Side-chain changes in a minibinder against a YokE-like PH domain

The target was a YokE-like PH domain-containing protein from Bacillus.

Target sequence: MPTLLDTVKNLLHENETILFYAQCSLSLFLHRGPSMPGILLTTNKRLLFVYKEKNEPTPERYEEYFYEQIEEVKEHPHFFSSHISIYYNDDWVRFERIYDQNIRKQLCSIIQQQIVSSSLT

Starting binder: SEEILRAMGIVMKEHLKVIEKMNELFKIWVAGEETEETYKEQWFNFELLIKHEKELEKLYNELMRELQ

Here is the predicted structure of the unmutated complex.
Amino acid sequence: MPTLLDTVKNLLHENETILFYAQCSLSLFLHRGPSMPGILLTTNKRLLFVYKEKNEPTPERYEEYFYEQIEEVKEHPHFFSSHISIYYNDDWVRFERIYDQNIRKQLCSIIQQQIVSSSLT
Amino acid sequence: SEEILRAMGIVMKEHLKVIEKMNELFKIWVAGEETEETYKEQWFNFELLIKHEKELEKLYNELMRELQ
Repeated sequence: MPTLLDTVKNLLHENETILFYAQCSLSLFLHRGPSMPGILLTTNKRLLFVYKEKNEPTPERYEEYFYEQIEEVKEHPHFFSSHISIYYNDDWVRFERIYDQNIRKQLCSIIQQQIVSSSLT
Repeated sequence: SEEILRAMGIVMKEHLKVIEKMNELFKIWVAGEETEETYKEQWFNFELLIKHEKELEKLYNELMRELQ
């Protein structure tokens, strides 16, 4: 089967580069949906979350979050529920199961830098 | 008490094992090493690991309350 990173390369625009990526899980349904495992990527244009659906692993799916619409990013370092969250279009989006503190801090730092950069243009 | 703290330590060690097993599944999926058939089994195992993680968190919180 294709790698998740191969799928990402097909999604990138000509002037888009990957700054950082990490494995995590996204809840696509806040109250009842299963947490979808995948890769969260920071690019110079947007956040991408790329994953395989439980029942239909191909084609791979993605969610995109544009830095211009992210108002806030937070780190939550609780051992059993380590995650980061972003405030996007009047709602909180959670990227769960990021257990390594250095990865969470680097993700938050890069996202914050890109938010600032996007507001200057 | 010392018994409660020991039990909490065991719960944390079991959680680390759960994390390790989840990471093994994730490496397979990132690398595209799954087949259509193995993917179903892998997802079933992943869901069991999620349930186990939630059970460990619940037990940890119960032990914390007993310390107080």

All structures and effects described here are predictions from a structural model, plausible but not verified by measurement.

The first variant, Gln42→Arg in the binder's second helix, was predicted to strengthen binding. Neither side chain made steady contact with the target, so local contacts did not explain the gain. Elsewhere, binder Val30 added packing and a backbone hydrogen bond with target Leu5, and binder Met22 moved from target Arg97 to Tyr99. This variant became the running best.

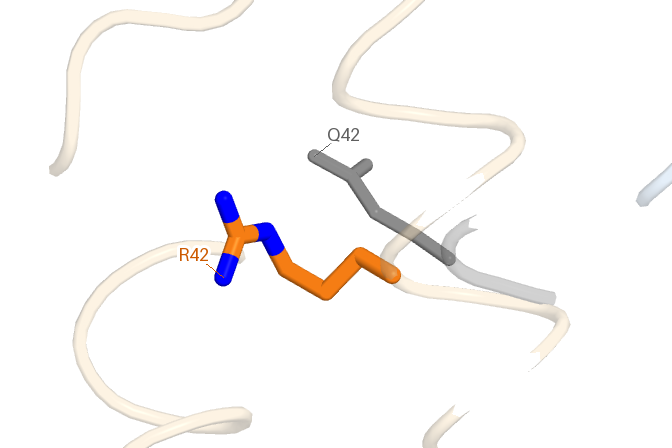
Gln42→Arg, with the old side chain gray and the new one orange; target residues, blue in close-ups, are too distant to be drawn here. Here and below, any dashes link polar atoms that lie close in one sampled model; the discussion ignores those that don't recur across predictions.

His15→Arg/Tyr39→Ile came out far behind in the prediction and was dropped. The histidine had rested against target Phe79 and Phe80, while the tyrosine had packed along the target's Lys52 loop and hydrogen-bonded to its backbone. The variant could not be placed reliably on the target, and the effects of the two changes could not be separated.

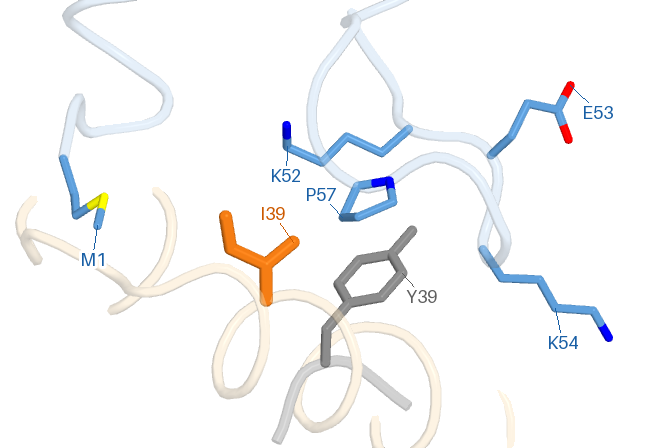
Tyr39→Ile, with target Met1, Lys52, Glu53, Lys54 and Pro57.

Phe26→Leu/Ala31→Ile, in the first helix, was expected to hurt binding. Leucine kept the phenylalanine's contacts with target Gln23 and Pro37 but lost Cys24, and binder position 31 only grazed the target either way. The larger ring may have covered these target strands better, though that change was not tested alone. The running best stood.

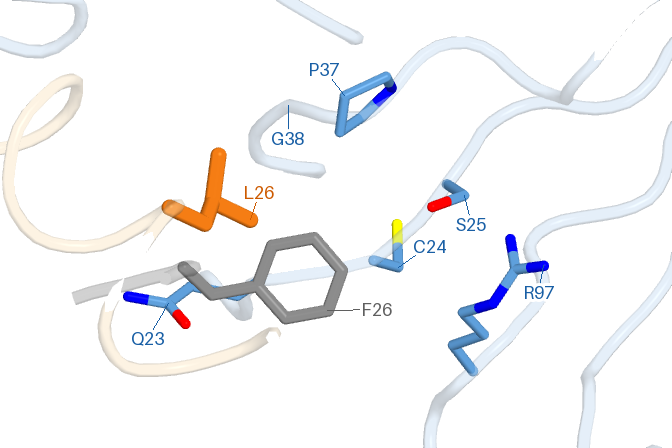
Phe26→Leu, with target Gln23, Cys24 and Pro37.

Asn23→Ser/Glu34→Arg was predicted to diminish binding sharply and was not kept. The asparagine had only brushed target Tyr99, as the glutamate in the binder's loop had brushed target Met1. Such light contacts did not explain so large a loss, and the variant gave no dependable bound arrangement to inspect.

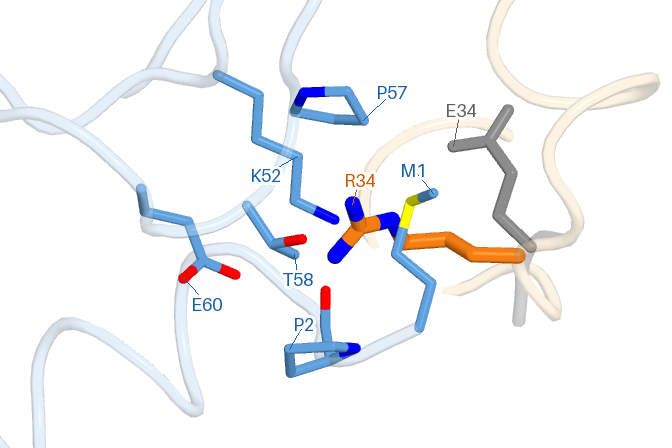
Glu34→Arg laid onto the earlier design's pose, with target Met1, Pro2 and Lys52.

With His15→Tyr/Tyr39→Gln/Glu53→Trp, predicted binding weakened. The binder shifted, its Tyr15 hydrogen-bonding to target Tyr99 and the Phe80 backbone, and its Gln39 to the backbone of target Glu53 and Glu56. The tryptophan lay against target Phe80 and Ser81, giving up the glutamate's salt bridge to target Arg97 and hydrogen bond to Tyr99. That loss may have outweighed the new bonds, and none of the changes was kept.

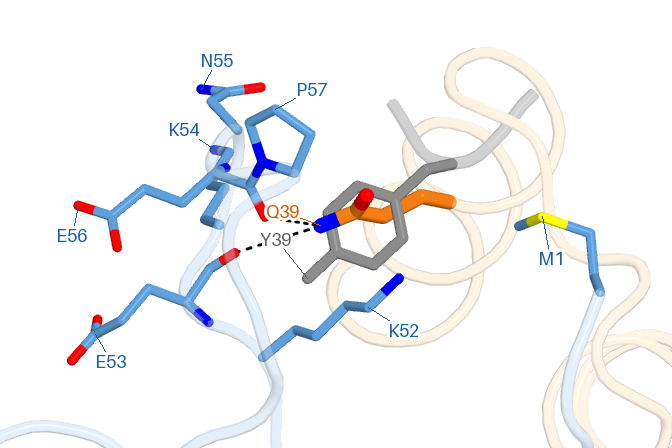
Tyr39→Gln, with target Met1 and Lys52 through Pro57.

Leu16→Phe/Glu53→Tyr fell far behind the running best in the prediction. Binder position 16 lost its contact with target Phe79 despite growing larger. The tyrosine packed against target Phe80 and Tyr99 and bonded to the Phe80 backbone, but a neutral ring could not replace the charge pair with target Arg97. Either change could have contributed.

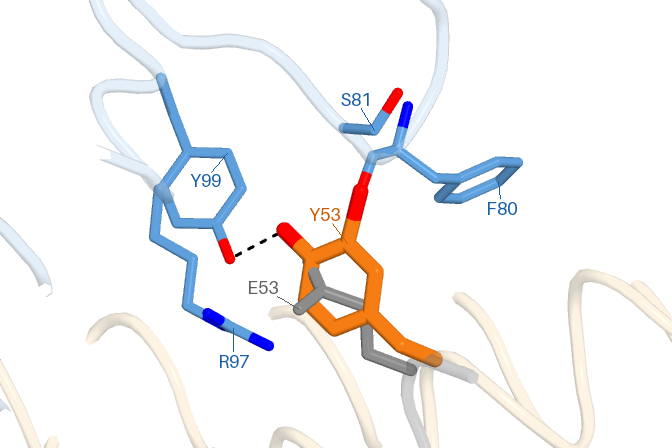
Glu53→Tyr, with target Phe80, Ser81, Arg97 and Tyr99.

Glu36→Asp/Tyr39→Phe/Glu47→Tyr, all in the second helix, was predicted to weaken binding and was set aside. The aspartate stayed against target Met1 and added Thr58. Lacking a hydroxyl, binder Phe39 lost the hydrogen bonds to the backbone of target Lys52 and Glu53. Binder Tyr47 bonded to the target's Lys52 backbone instead, at the expense of a salt bridge with Lys54. The lost polar contacts were a possible cause.

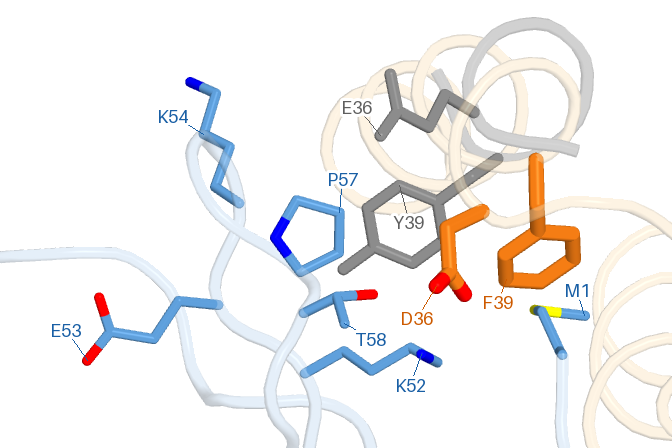
Tyr39→Phe/Glu36→Asp, with target Met1, Lys52, Glu53 and Thr58.

On its own, Phe46→Met was expected to hurt. Both side chains reached from the second helix to target Pro37, so the local contacts offered little explanation. Packing along the first helix rearranged, with binder Leu16 leaving target Phe79 and binder Phe26 exchanging target Cys24 for Ile39. The running best was unchanged.

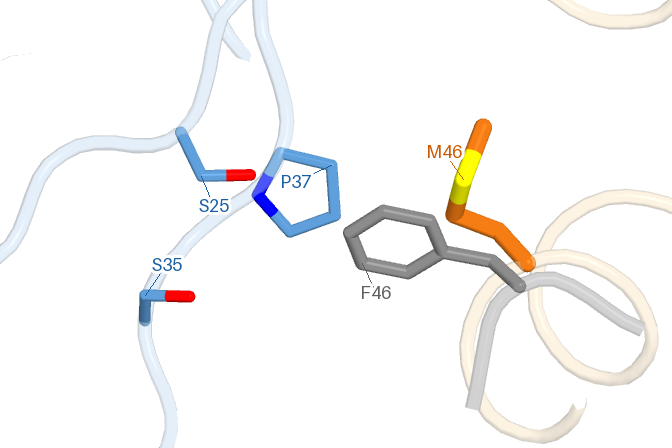
Phe46→Met, with target Ser25, Ser35 and Pro37.

Glu20→Lys/Tyr39→Gln/Trp43→Tyr was predicted to boost binding, and all three changes entered the running best. Binder Lys20 had no steady partner, and Gln39 only skimmed the target loop that the old tyrosine had held. Binder Tyr43 kept the tryptophan's packing against target Met36, Pro37 and Lys54 and added a hydrogen bond to the Lys52 backbone. The binder shifted, its Trp29 gaining target Leu4 and Gly38 as its His15 left target Phe79 and Phe80. A ring tipped with a hydroxyl plausibly suited the exposed loop backbone, but no single change could be credited.

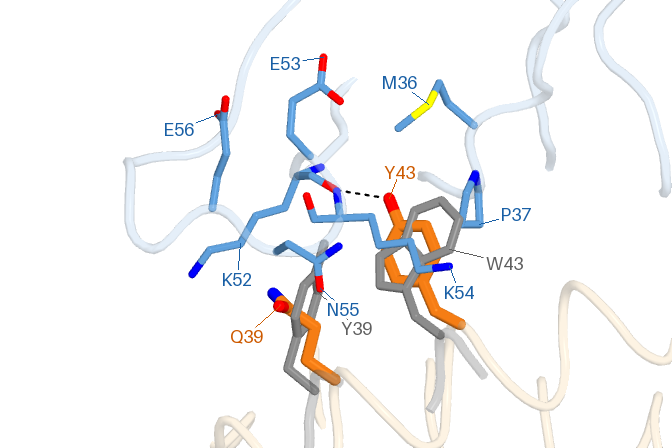
Trp43→Tyr/Tyr39→Gln, with target Met36, Pro37 and Lys52 through Glu56.

Glu53→Tyr, now made alone, was predicted to weaken binding greatly and was discarded. The glutamate had packed against target Arg97, formed a salt bridge with it and hydrogen-bonded to target Tyr99. The tyrosine lay against target Phe80 and Ser81 instead. This isolated change suggested that a carboxylate beside the arginine was worth much more than added aromatic packing.

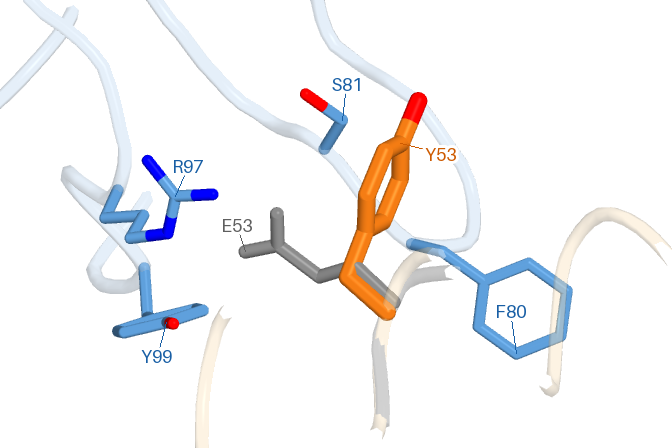
Glu53→Tyr, shown with target Phe80, Ser81, Arg97 and Tyr99.

Trp29→Gln/Val30→Ile/Leu49→Phe came out far behind in the prediction, leaving the running best in place. No trustworthy placement on the target emerged. The tryptophan had nestled among target Leu4, Gly38, Ile39 and Tyr51, whereas the valine had bonded to Leu4 through its backbone and the leucine had hardly reached the target. Putting a smaller, polar residue on that hydrophobic patch was a likely cause, though not an isolated one.

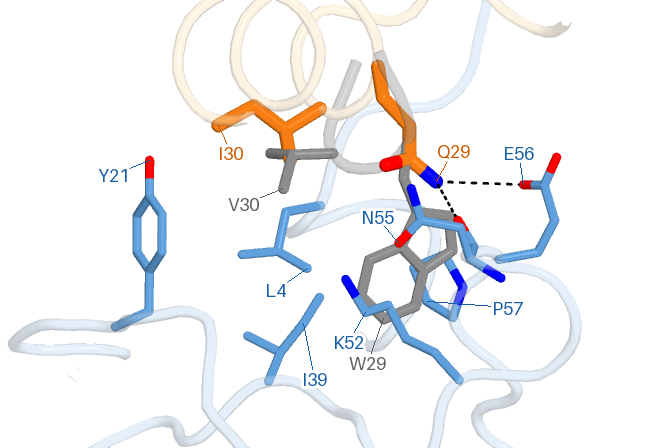
Trp29→Gln/Val30→Ile, with target Leu4, Tyr21, Ile39 and Lys52.

Leu49→Tyr/Glu53→Pro was expected to hurt severely and was not carried forward. The modelled complex was too uncertain to read new contacts from. Proline removed the carboxylate that had engaged target Arg97 and Tyr99 and, having no backbone amide hydrogen, may also have disrupted the second helix.

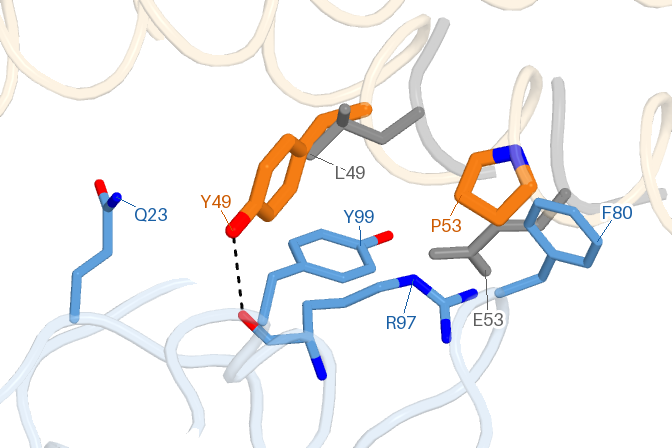
Glu53→Pro/Leu49→Tyr, with target Gln23, Phe80, Arg97 and Tyr99.

Ile19→Tyr/Gln39→Gly/Arg42→Ile was predicted to diminish binding, so the running best stayed. Binder position 19 remained against target Tyr99, position 39 still made only glancing contact, and the new isoleucine gained packing with target Pro37. The contacts did not account for the decline, although glycine's flexibility could have made the helix less stable.

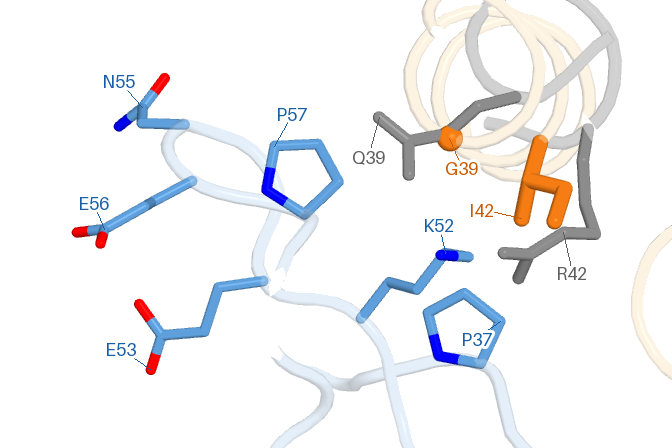
Gln39→Gly/Arg42→Ile, with target Pro37, Lys52, Glu53 and Pro57.

Asn45→Tyr/Phe46→Met came out ahead in the prediction and became the running best. Binder position 45 had no steady contact before or after. The methionine retained target Ser35 and Pro37 but gave up Ser25, Met36 and Arg97. The gains lay elsewhere: binder His15 met target Tyr99, and binder Gln39 packed against target Lys52 and bonded to the backbone of target Glu53. Since Phe46→Met alone had been unfavorable earlier, the difference could have come from Tyr45 or from the changes adopted in between.

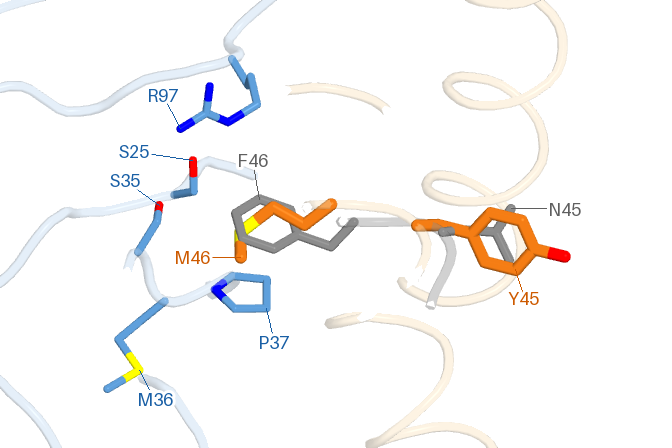
Phe46→Met/Asn45→Tyr, with target Ser25, Ser35, Met36, Pro37 and Arg97.

For Phe26→Met/Tyr43→Ile/Glu53→Pro, the prediction was much weaker binding, and the variant was dropped. It replaced the ring lying on target Gln23 and Ile39, the tyrosine bonded to the backbone of target Lys52 and Lys54, and the glutamate paired with target Arg97. The binder had no well-defined position on the target, and the loss could not be divided among the changes.

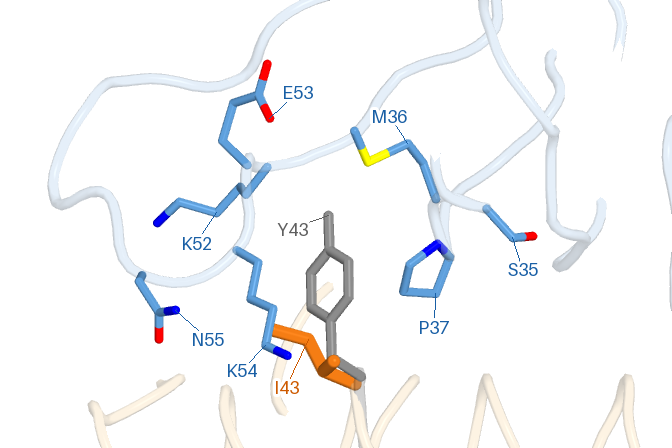
Tyr43→Ile laid onto the earlier design's pose, with target Met36, Pro37, Lys52 and Lys54.

Glu34→Tyr/Tyr43→Met was expected to hurt badly and was not kept. Binder Tyr34 gained packing against target Lys52, but binder Met43 held only target Pro37, losing the other packing and the backbone hydrogen bonds of the tyrosine. Methionine has neither ring nor hydroxyl, which made position 43 the likelier source of the loss.

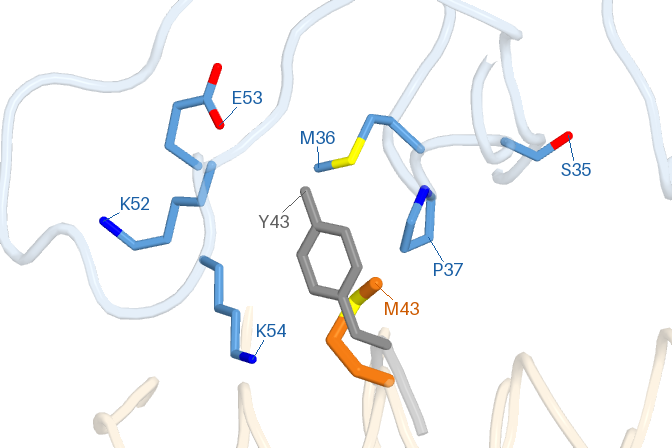
Tyr43→Met, with target Met36, Pro37 and Lys52 through Lys54.

Gln39→Lys/Arg42→Glu trailed the running best by a wide margin in the prediction. The glutamine's hydrogen bonds to the backbone of target Glu53 and Glu56 gave way to a faint contact with Lys54. The new glutamate formed a salt bridge with target Lys52, replacing the arginine's bond to the target's Pro37 backbone, and binder Asn23 lost its bond to target Gln23. The new charge pair apparently did not make up for these losses.

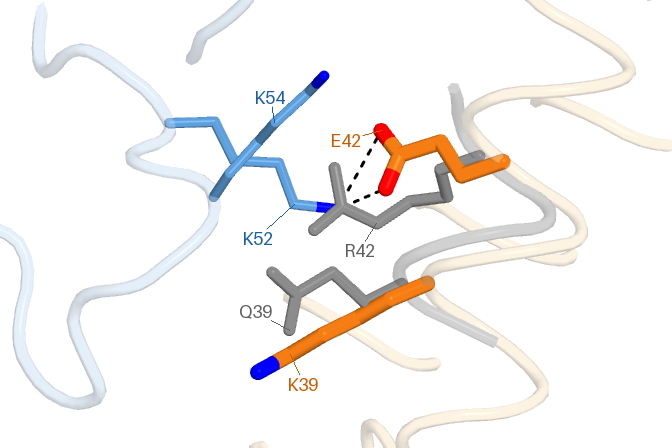
Gln39→Lys/Arg42→Glu, with the old binder laid onto the new pose beside target Lys52 and Lys54.

The best design overall carried Glu20→Lys/Tyr39→Gln/Gln42→Arg/Trp43→Tyr/Asn45→Tyr/Phe46→Met. It came out far ahead of the starting binder in the prediction, with a confidently modelled interface.

Final binder: SEEILRAMGIVMKEHLKVIKKMNELFKIWVAGEETEETQKERYFYMELLIKHEKELEKLYNELMRELQ

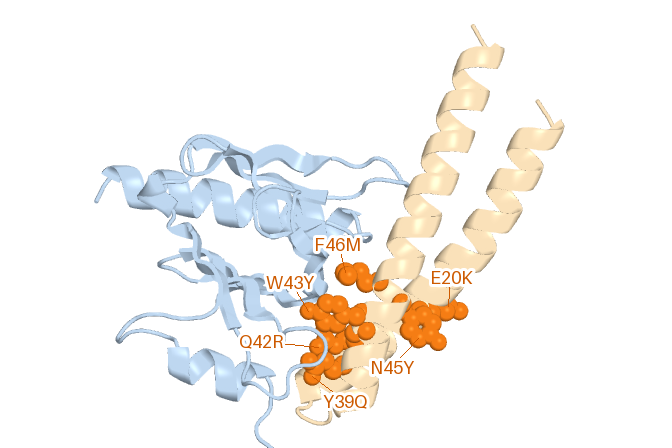
The whole final complex, with the target pale blue, the binder pale orange and side chains that differ from the start as orange spheres.

The predictions most clearly favored glutamate at binder position 53, paired with target Arg97 and hydrogen-bonded to Tyr99. On the evidence of combined changes, they also favored aromatic residues in the first helix, with Phe26 against target Gln23 and Ile39 and Trp29 on the patch around target Leu4 and Tyr51. Along the target's Lys52 loop and Pro37, they favored side chains able to hydrogen-bond to backbone, as binder Tyr43, Gln39 and Arg42 did. Packing completed the interface: binder Met46 on target Pro37, binder His15 and Ile19 on target Tyr99, and binder Tyr60 on target Phe79 and Phe80.

The predictions argued against an aromatic residue or proline at binder position 53, and against variants that removed the rings at 26, 29 or 43. They also disfavored trading hydrogen bonds to the target's backbone for a salt bridge with its Lys52.